# Editing a nanobody against a response regulatory domain

The target is a response regulatory domain-containing protein from Bacteria candidate phyla.

Target sequence: MPTILIADDEPNIVELVRVTLEDERILIVEALDGETALALAETHRPDLVLLDVHLPDVSGLEVCAQLRRDARFASMRIVMLTAAAQDDDVVRGLAAGADHYLTKPFSPVRLLGLIETLLPHSVVWQRG

Starting nanobody, numbered sequentially along the chain: EVQLVESGGGLVQAGGSLRLSCVASGITSLSGRMAWYRQPPGNERDWVATIYLSLPEYADSVKGRFTVSRDNAKNTLYLQMNSLEPEDTATYYCWDHDRLIWGQGTLVTVSS

Predicted structure:
Amino acid sequence: MPTILIADDEPNIVELVRVTLEDERILIVEALDGETALALAETHRPDLVLLDVHLPDVSGLEVCAQLRRDARFASMRIVMLTAAAQDDDVVRGLAAGADHYLTKPFSPVRLLGLIETLLPHSVVWQRG
Amino acid sequence: EVQLVESGGGLVQAGGSLRLSCVASGITSLSGRMAWYRQPPGNERDWVATIYLSLPEYADSVKGRFTVSRDNAKNTLYLQMNSLEPEDTATYYCWDHDRLIWGQGTLVTVSS
């Protein structure tokens, strides 16, 4: 069963992700800060991480870089969540190792579409 | 079929150099993010270096000694390894991040 970690200190964003994916066979793991996100990544080995750039304890860019340096997470997909599609935040996120970015607020359709692109095997079969 | 084939491994004395190549076939271009990993005998696979487009990043243990580069016209990823140490002994793997494809590996043995 695919596992998605959401690391965002905004409870409404976390709830949006939870509600959007509740009809899928996906395990959702939730973190409100970077330290918790790293600990849960270790424990749950998520297939995809939705990672806010601005976490309360540490930059999401630093979390992304740490995840990318760990060979155990080589296949992990990382999507940065950003408040704006400004070129600097997008460029910094991709340079730190993120696969994509998603501008907040985002629609359920856009979230599902991105997950399907990054994890096609695990998401497509849950909707049939 | 997409395949990654590493070459250039072998036996080398400490202080020596090797250049590893990873040739991609079955595709028209390398992924934007390519990497090298290594697996020392009896140990887990460790990250060595990543190149995102033209921007390299290195593990602390190889920084200053190894250089990752790419030749997009040849669909080839390179790892230049200088000042080799016995601790660099491992099977080296090419990783295509976007396609989630590993190469089959090339063995590097560094003797004292």
């Amino acid at each position: 069963m695919p596992t998605i970690l959401i690391a965002d200190d905004e409870p409404n964003i976390v709830e949006l992700v939870r509600v959007t994916l509740e009809d899928e066979r996906i395990l959702i793991v939730e973190a409100l800060d970077g330290e918790t996100a790293l600990a849960l990544a270790e424990t749950h080995r998520p297939d995809l991480v939705l990672l806010d750039v601005h976490l309360p304890d540490v930059s999401g860019l630093e979390v992304c870089a740490q995840l990318r340096r760990d060979a155990r997470f080589a296949s992990m997909r990382i999507v940065m969540l950003t408040a704006a599609a400004q070129d600097d935040d997008v460029v910094r996120g991709l340079a730190a190792g993120a696969d994509h970015y998603l501008t907040k607020p985002f629609s359920p359709v856009r979230l599902l579409g991105l997950i399907e692109t990054l994890l096609p095997h695990s998401v497509v079969w849950q909707r049939g | 079929e997409v395949q990654l084939v590493e070459s250039g491994g072998g036996l080398v004395q400490a202080g020596g150099s090797l250049r590893l190549s990873c040739v991609a076939s079955g595709i028209t271009s390398l992924s934007g993010r390519m990497a090298w990993y290594r697996q020392p005998p009896g140990n887990e696979r460790d990250w060595v270096a990543t190149i995102y487009l033209s921007l390299p990043e290195y593990a602390d243990s190889v920084k200053g000694r190894f250089t990752v580069s790419r030749d997009n016209a040849k669909n080839t990823l390179y790892l230049q390894m200088n000042s080799l140490e016995p601790e660099d002994t491992a099977t080296y793997y090419c990783w295509d991040h976007d396609r989630l494809i590993w190469g089959q590996g090339t063995l590097v043995t560094v003797s004292s």

All structures and binding effects here are a prediction model's presumably reasonable guesses, not measurements.

## Trial 1: L100K

L100K, in CDR3, is expected to help and gives the new working design. Leucine rests against target S75 and R77. Lysine still touches R77 and adds a salt bridge to target D99. That bridge plausibly outweighs the nearby positive charges of target R68 and R77, although hydrogen bonds also shift at binder R33, H97 and D98.

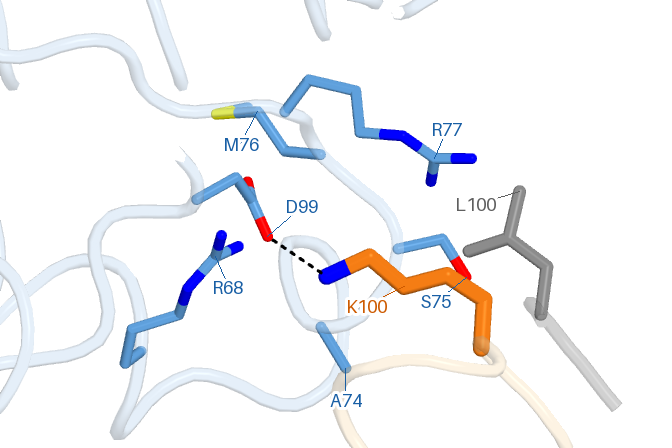
L100K near target R68, S75, R77 and D99, with the old side chain gray, the new one orange and target residues blue. Dashes in these pictures mark polar contacts in a single prediction; the text counts only contacts that most of the models share.

## Trial 2: L55I

L55I, in CDR2, leaves predicted binding about the same and is not kept. Neither of these similar hydrophobic side chains makes lasting contact with the target here.

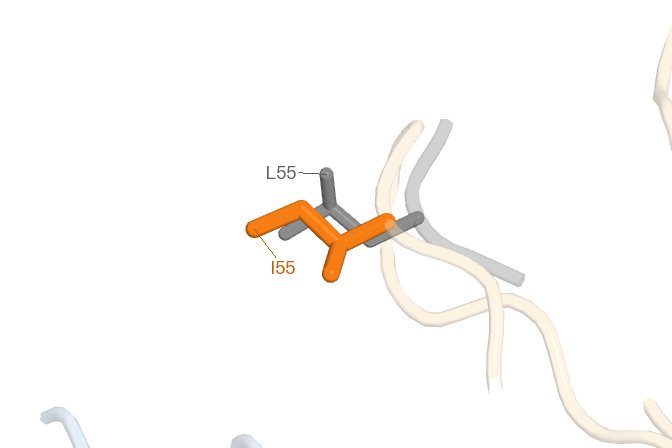
L55I, with no target residue near enough to draw.

## Trial 3: P56T/E57D

The CDR2 pair P56T/E57D makes a better predicted binder, and both edits carry forward. The shorter aspartate preserves glutamate's salt bridge to target R69, while position 56 has no consistent contact before or after. Replacing proline may relax the loop, but the contacts do not explain the gain or assign it to either edit.

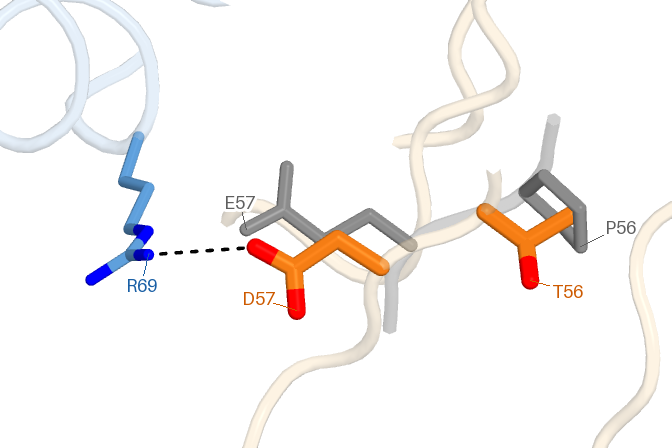
P56T/E57D beside target R69.

## Trial 4: H97N

H97N, in CDR3, is expected to hurt, so the working design stands. Histidine lies against target R68 and G97, with hydrogen bonds to target D99 and the G97 backbone. The smaller asparagine only grazes this patch, and binder R33 loses a hydrogen bond to the backbone of target A95. These losses may account for the setback.

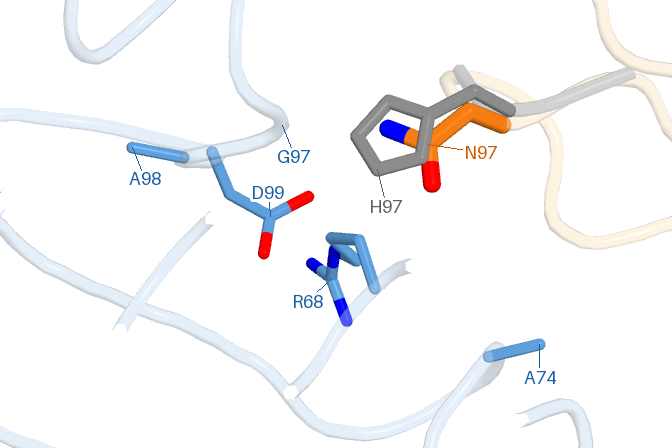
H97N among target R68, A74, G97 and D99.

## Trial 5: R99H

With R99H in CDR3, the nanobody is a better predicted binder, and the edit is kept. Neither side chain engages the target steadily, so the contacts offer no explanation. Less positive charge near an arginine-rich site is one possibility.

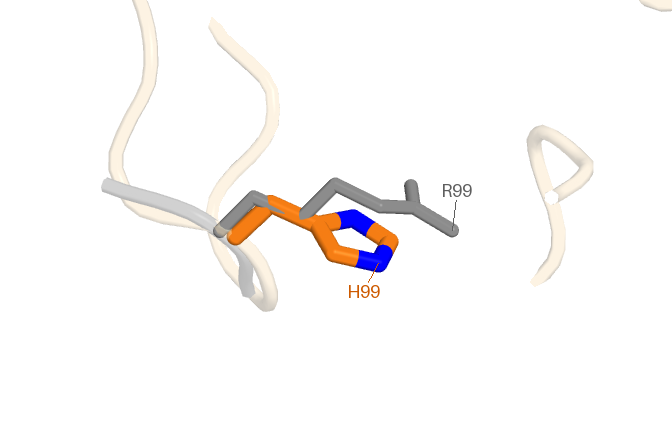
R99H, with no target residue within drawing range.

## Trial 6: L55I/H97N/D98I

Together, L55I/H97N/D98I are expected to help, and all three enter the working design. Binder position 55 touches target A95 with either side chain. N97 keeps histidine's hydrogen bond to target D99 but gives up its contacts with target G97. Binder position 98 has no stable contact either way.

Earlier, L55I alone was neutral and H97N alone unfavorable. Removing binder D98, which started out near the like-charged target D99, may matter, but no trial isolates that edit. An edit that loses alone can still belong to a winning combination.

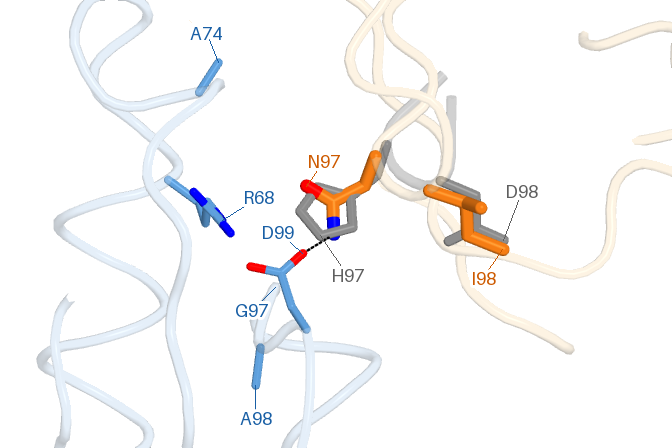
H97N/D98I near target R68, G97 and D99.

## Trial 7: Y52T/I55P/W95F

Y52T/I55P/W95F gives a far poorer predicted binder and is dropped. In CDR2, Y52 covers V91, L94 and A95 on a target helix, whereas threonine only brushes A95, and P55 loses isoleucine's contact with that alanine. In CDR3, F95 reaches target A74 but no longer S75. Reduced packing in both loops is the likely cost, despite a new hydrogen bond from binder R33 to the target A96 backbone.

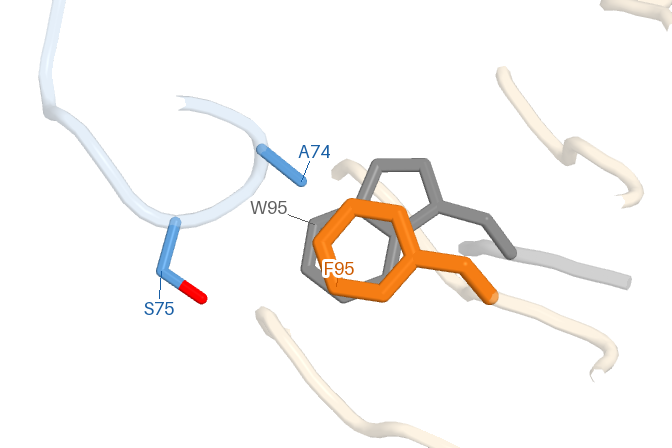
W95F beside target A74 and S75.

## Trial 8: S54D/I55L/K100L

S54D/I55L/K100L is expected to hurt greatly and is set aside. In CDR2, position 54 still has no lasting contact, and position 55 still meets target A95. L100 retains packing against target S75 and R77 but cannot form the salt bridge to D99, while binder R33 lets go of target A95 and A96. Trial 1 makes the missing bridge a reasonable suspect, though the other edits may contribute.

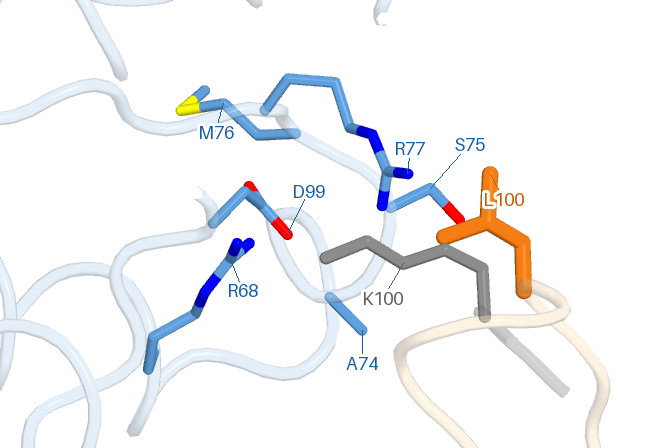
K100L near target S75, R77 and D99.

## Trial 9: Y52K/L53I

A much poorer predicted binder results from Y52K/L53I, and neither CDR2 edit is kept. In the working design, Y52 sits on the hydrophobic helix patch and L53 skims target V91. The variant cannot be placed reliably, so its contacts are unknown. A charged lysine probably suits that patch badly.

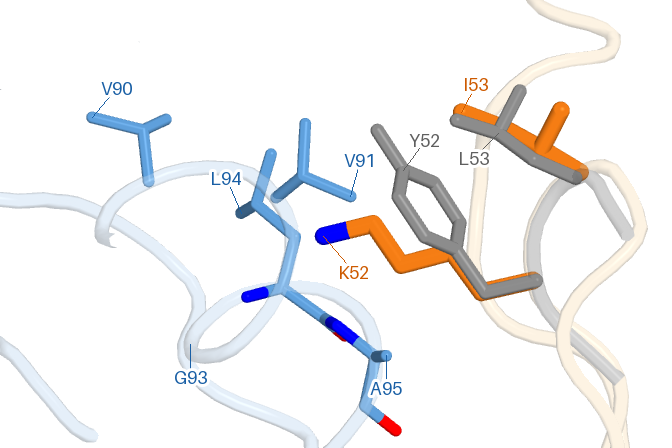
Y52K/L53I laid onto the earlier design's pose, near target V91, L94 and A95.

## Trial 10: Y52F/D57M/K100S

Y52F/D57M/K100S is expected to hurt substantially, leaving the working design unchanged. F52 holds target L94 and A95 but loses V91. M57 trades the salt bridge with target R69 for packing against A96, and S100 trades the bridge with target D99 for a hydrogen bond to R77. Contacts also rearrange at binder R33, W47 and I55. With two salt bridges gone, the decline cannot be pinned on tyrosine's missing hydroxyl.

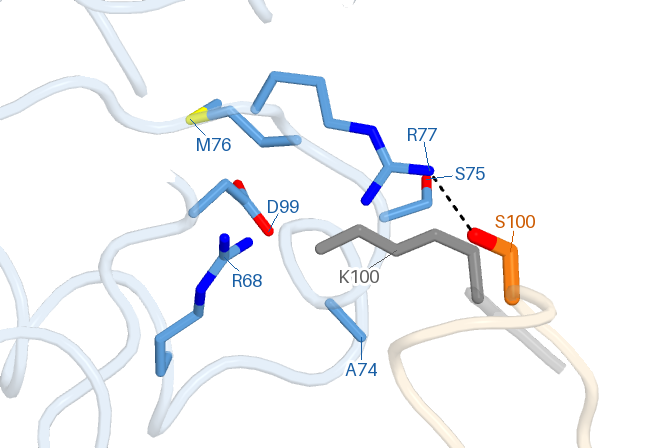
K100S near target S75, R77 and D99.

## Trial 11: S29Y/K100R

S29Y/K100R yields a poorer predicted binder and is not adopted. Position 29, in CDR1, makes no steady contact in either form. R100 has the same partners as lysine, including the salt bridge to target D99, while binder R33 loses its packing against target A96. Such similar contacts leave the decline largely unexplained.

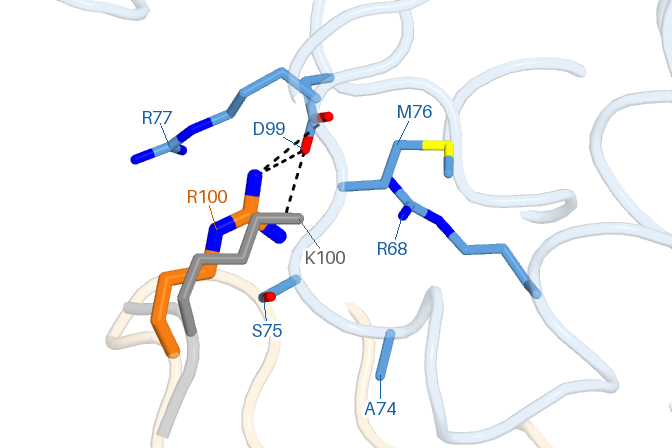
K100R among target R68, S75, R77 and D99.

## Trial 12: Y52R

On its own, Y52R is expected to hurt severely, so tyrosine stays. The model finds no dependable pose for the variant. The likely reason is that a flexible, charged side chain is a poor substitute for an aromatic ring against target V91, L94 and A95.

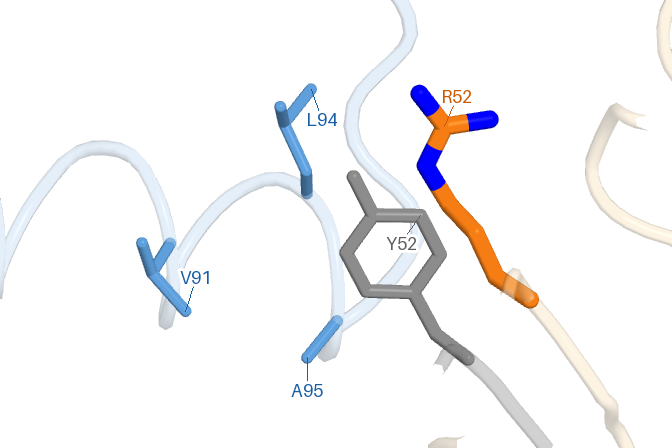
Y52R with target V91, L94 and A95.

## Trial 13: Y52T

Y52T alone makes a far poorer predicted binder and is discarded. Threonine touches target L94 and A95 but misses V91, and binder R33 loses its contacts with target A95 and A96. Since an uncharged replacement also fails, the size and shape of tyrosine appear to matter.

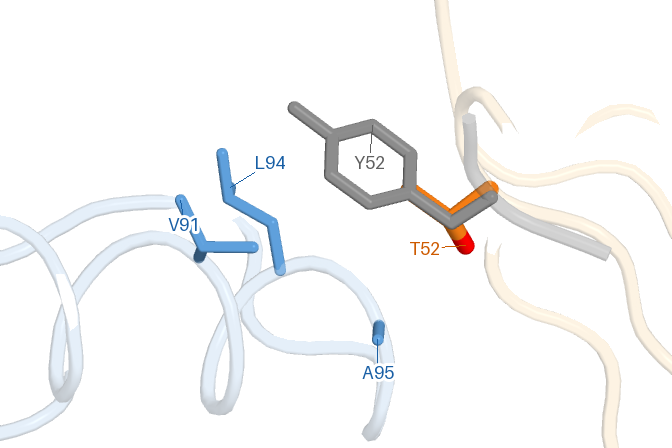
Y52T beside target V91, L94 and A95.

## Trial 14: D57N

D57N is expected to hurt, and the working design retains aspartate. Asparagine is nearly the same size but neutral, and the salt bridge to target R69 disappears with no stable contact replacing it. This is the cleanest evidence that the negative charge is useful here.

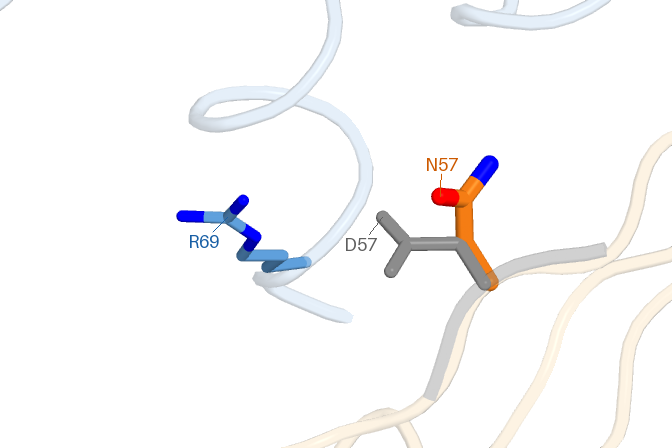
D57N beside target R69.

## Trial 15: Y52V/N97R

With Y52V/N97R, the nanobody is a much poorer predicted binder, and the pair is rejected. The modelled pose changes. V52 leaves tyrosine's helix patch for target V19 and P108. R97 exchanges the hydrogen bond to target D99 for a salt bridge to D23, touching W125 and G128 near the like-charged R25. These new contacts probably reflect a lost fit at the original site.

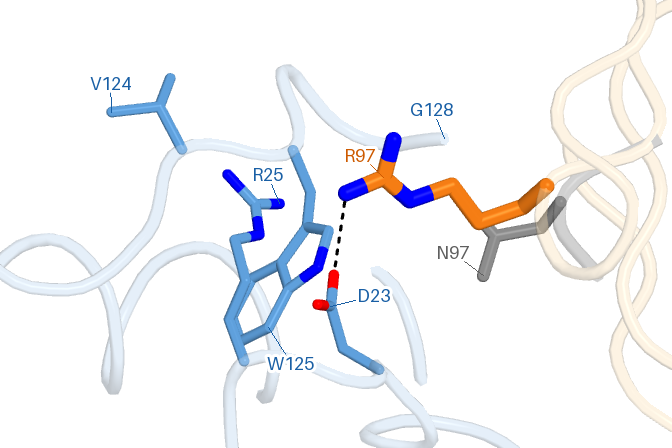
N97R, with the old binder laid onto the new pose, near target D23, R25, W125 and G128.

## Trial 16: Y52H/D57Q/N97D

Y52H/D57Q/N97D is expected to hurt markedly and is not carried forward. H52 touches target L94 and A95 and hydrogen-bonds to their backbones, but loses V91. Q57 forfeits the bridge to target R69. D97 gains one to target R68 but sits near the negative D99, and binder R33 releases target A95 and A96. The new polar contacts apparently cannot repay the combined losses.

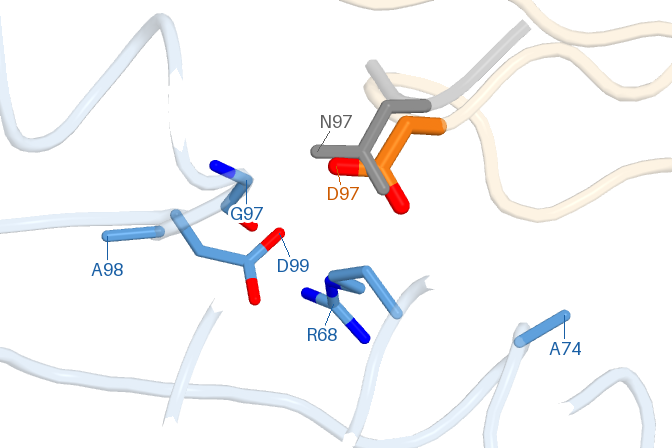
N97D near target R68, G97 and D99.

## The final design

The working design from trial 6 is the best overall and a far better predicted binder than the start, with a confidently modelled interface. It carries L55I/P56T/E57D/H97N/D98I/R99H/L100K.

Final sequence: EVQLVESGGGLVQAGGSLRLSCVASGITSLSGRMAWYRQPPGNERDWVATIYLSITDYADSVKGRFTVSRDNAKNTLYLQMNSLEPEDTATYYCWDNIHKIWGQGTLVTVSS

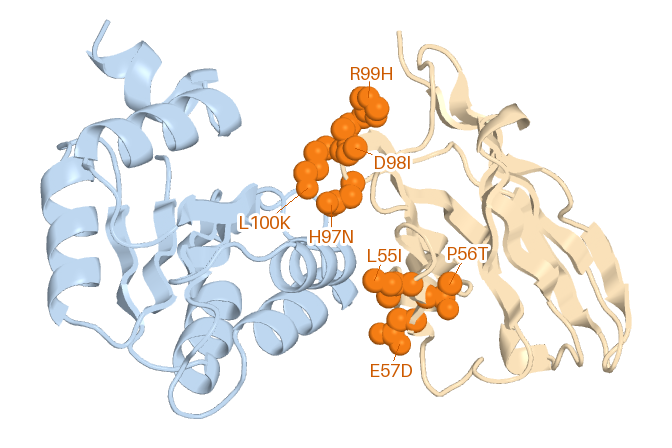
The final complex, with the target pale blue, the binder pale orange and side chains that differ from the start as orange spheres.

## What this target wants from a binder

The predictions favor tyrosine at binder position 52, spanning target V91, L94 and A95. Every variant that replaces it fares far worse, though only arginine and threonine are tested alone.

They also favor two salt bridges: an acidic residue at 57 facing target R69, and lysine at 100 facing target D99. Arginine at 100 keeps its bridge but loses when paired with S29Y. At binder position 97, histidine or asparagine can hydrogen-bond to target D99, with asparagine succeeding only alongside other edits.

Around these positions, binder I55 touches target A95, R33 hydrogen-bonds to that residue's backbone, and W95 covers target A74 and S75. Framework residues Y37, R45, W47 and W102 contact the target between R68 and A74, but are untested by edits.

The predictions argue against small or positively charged side chains at 52, neutralizing 57, and giving up the salt bridge at 100.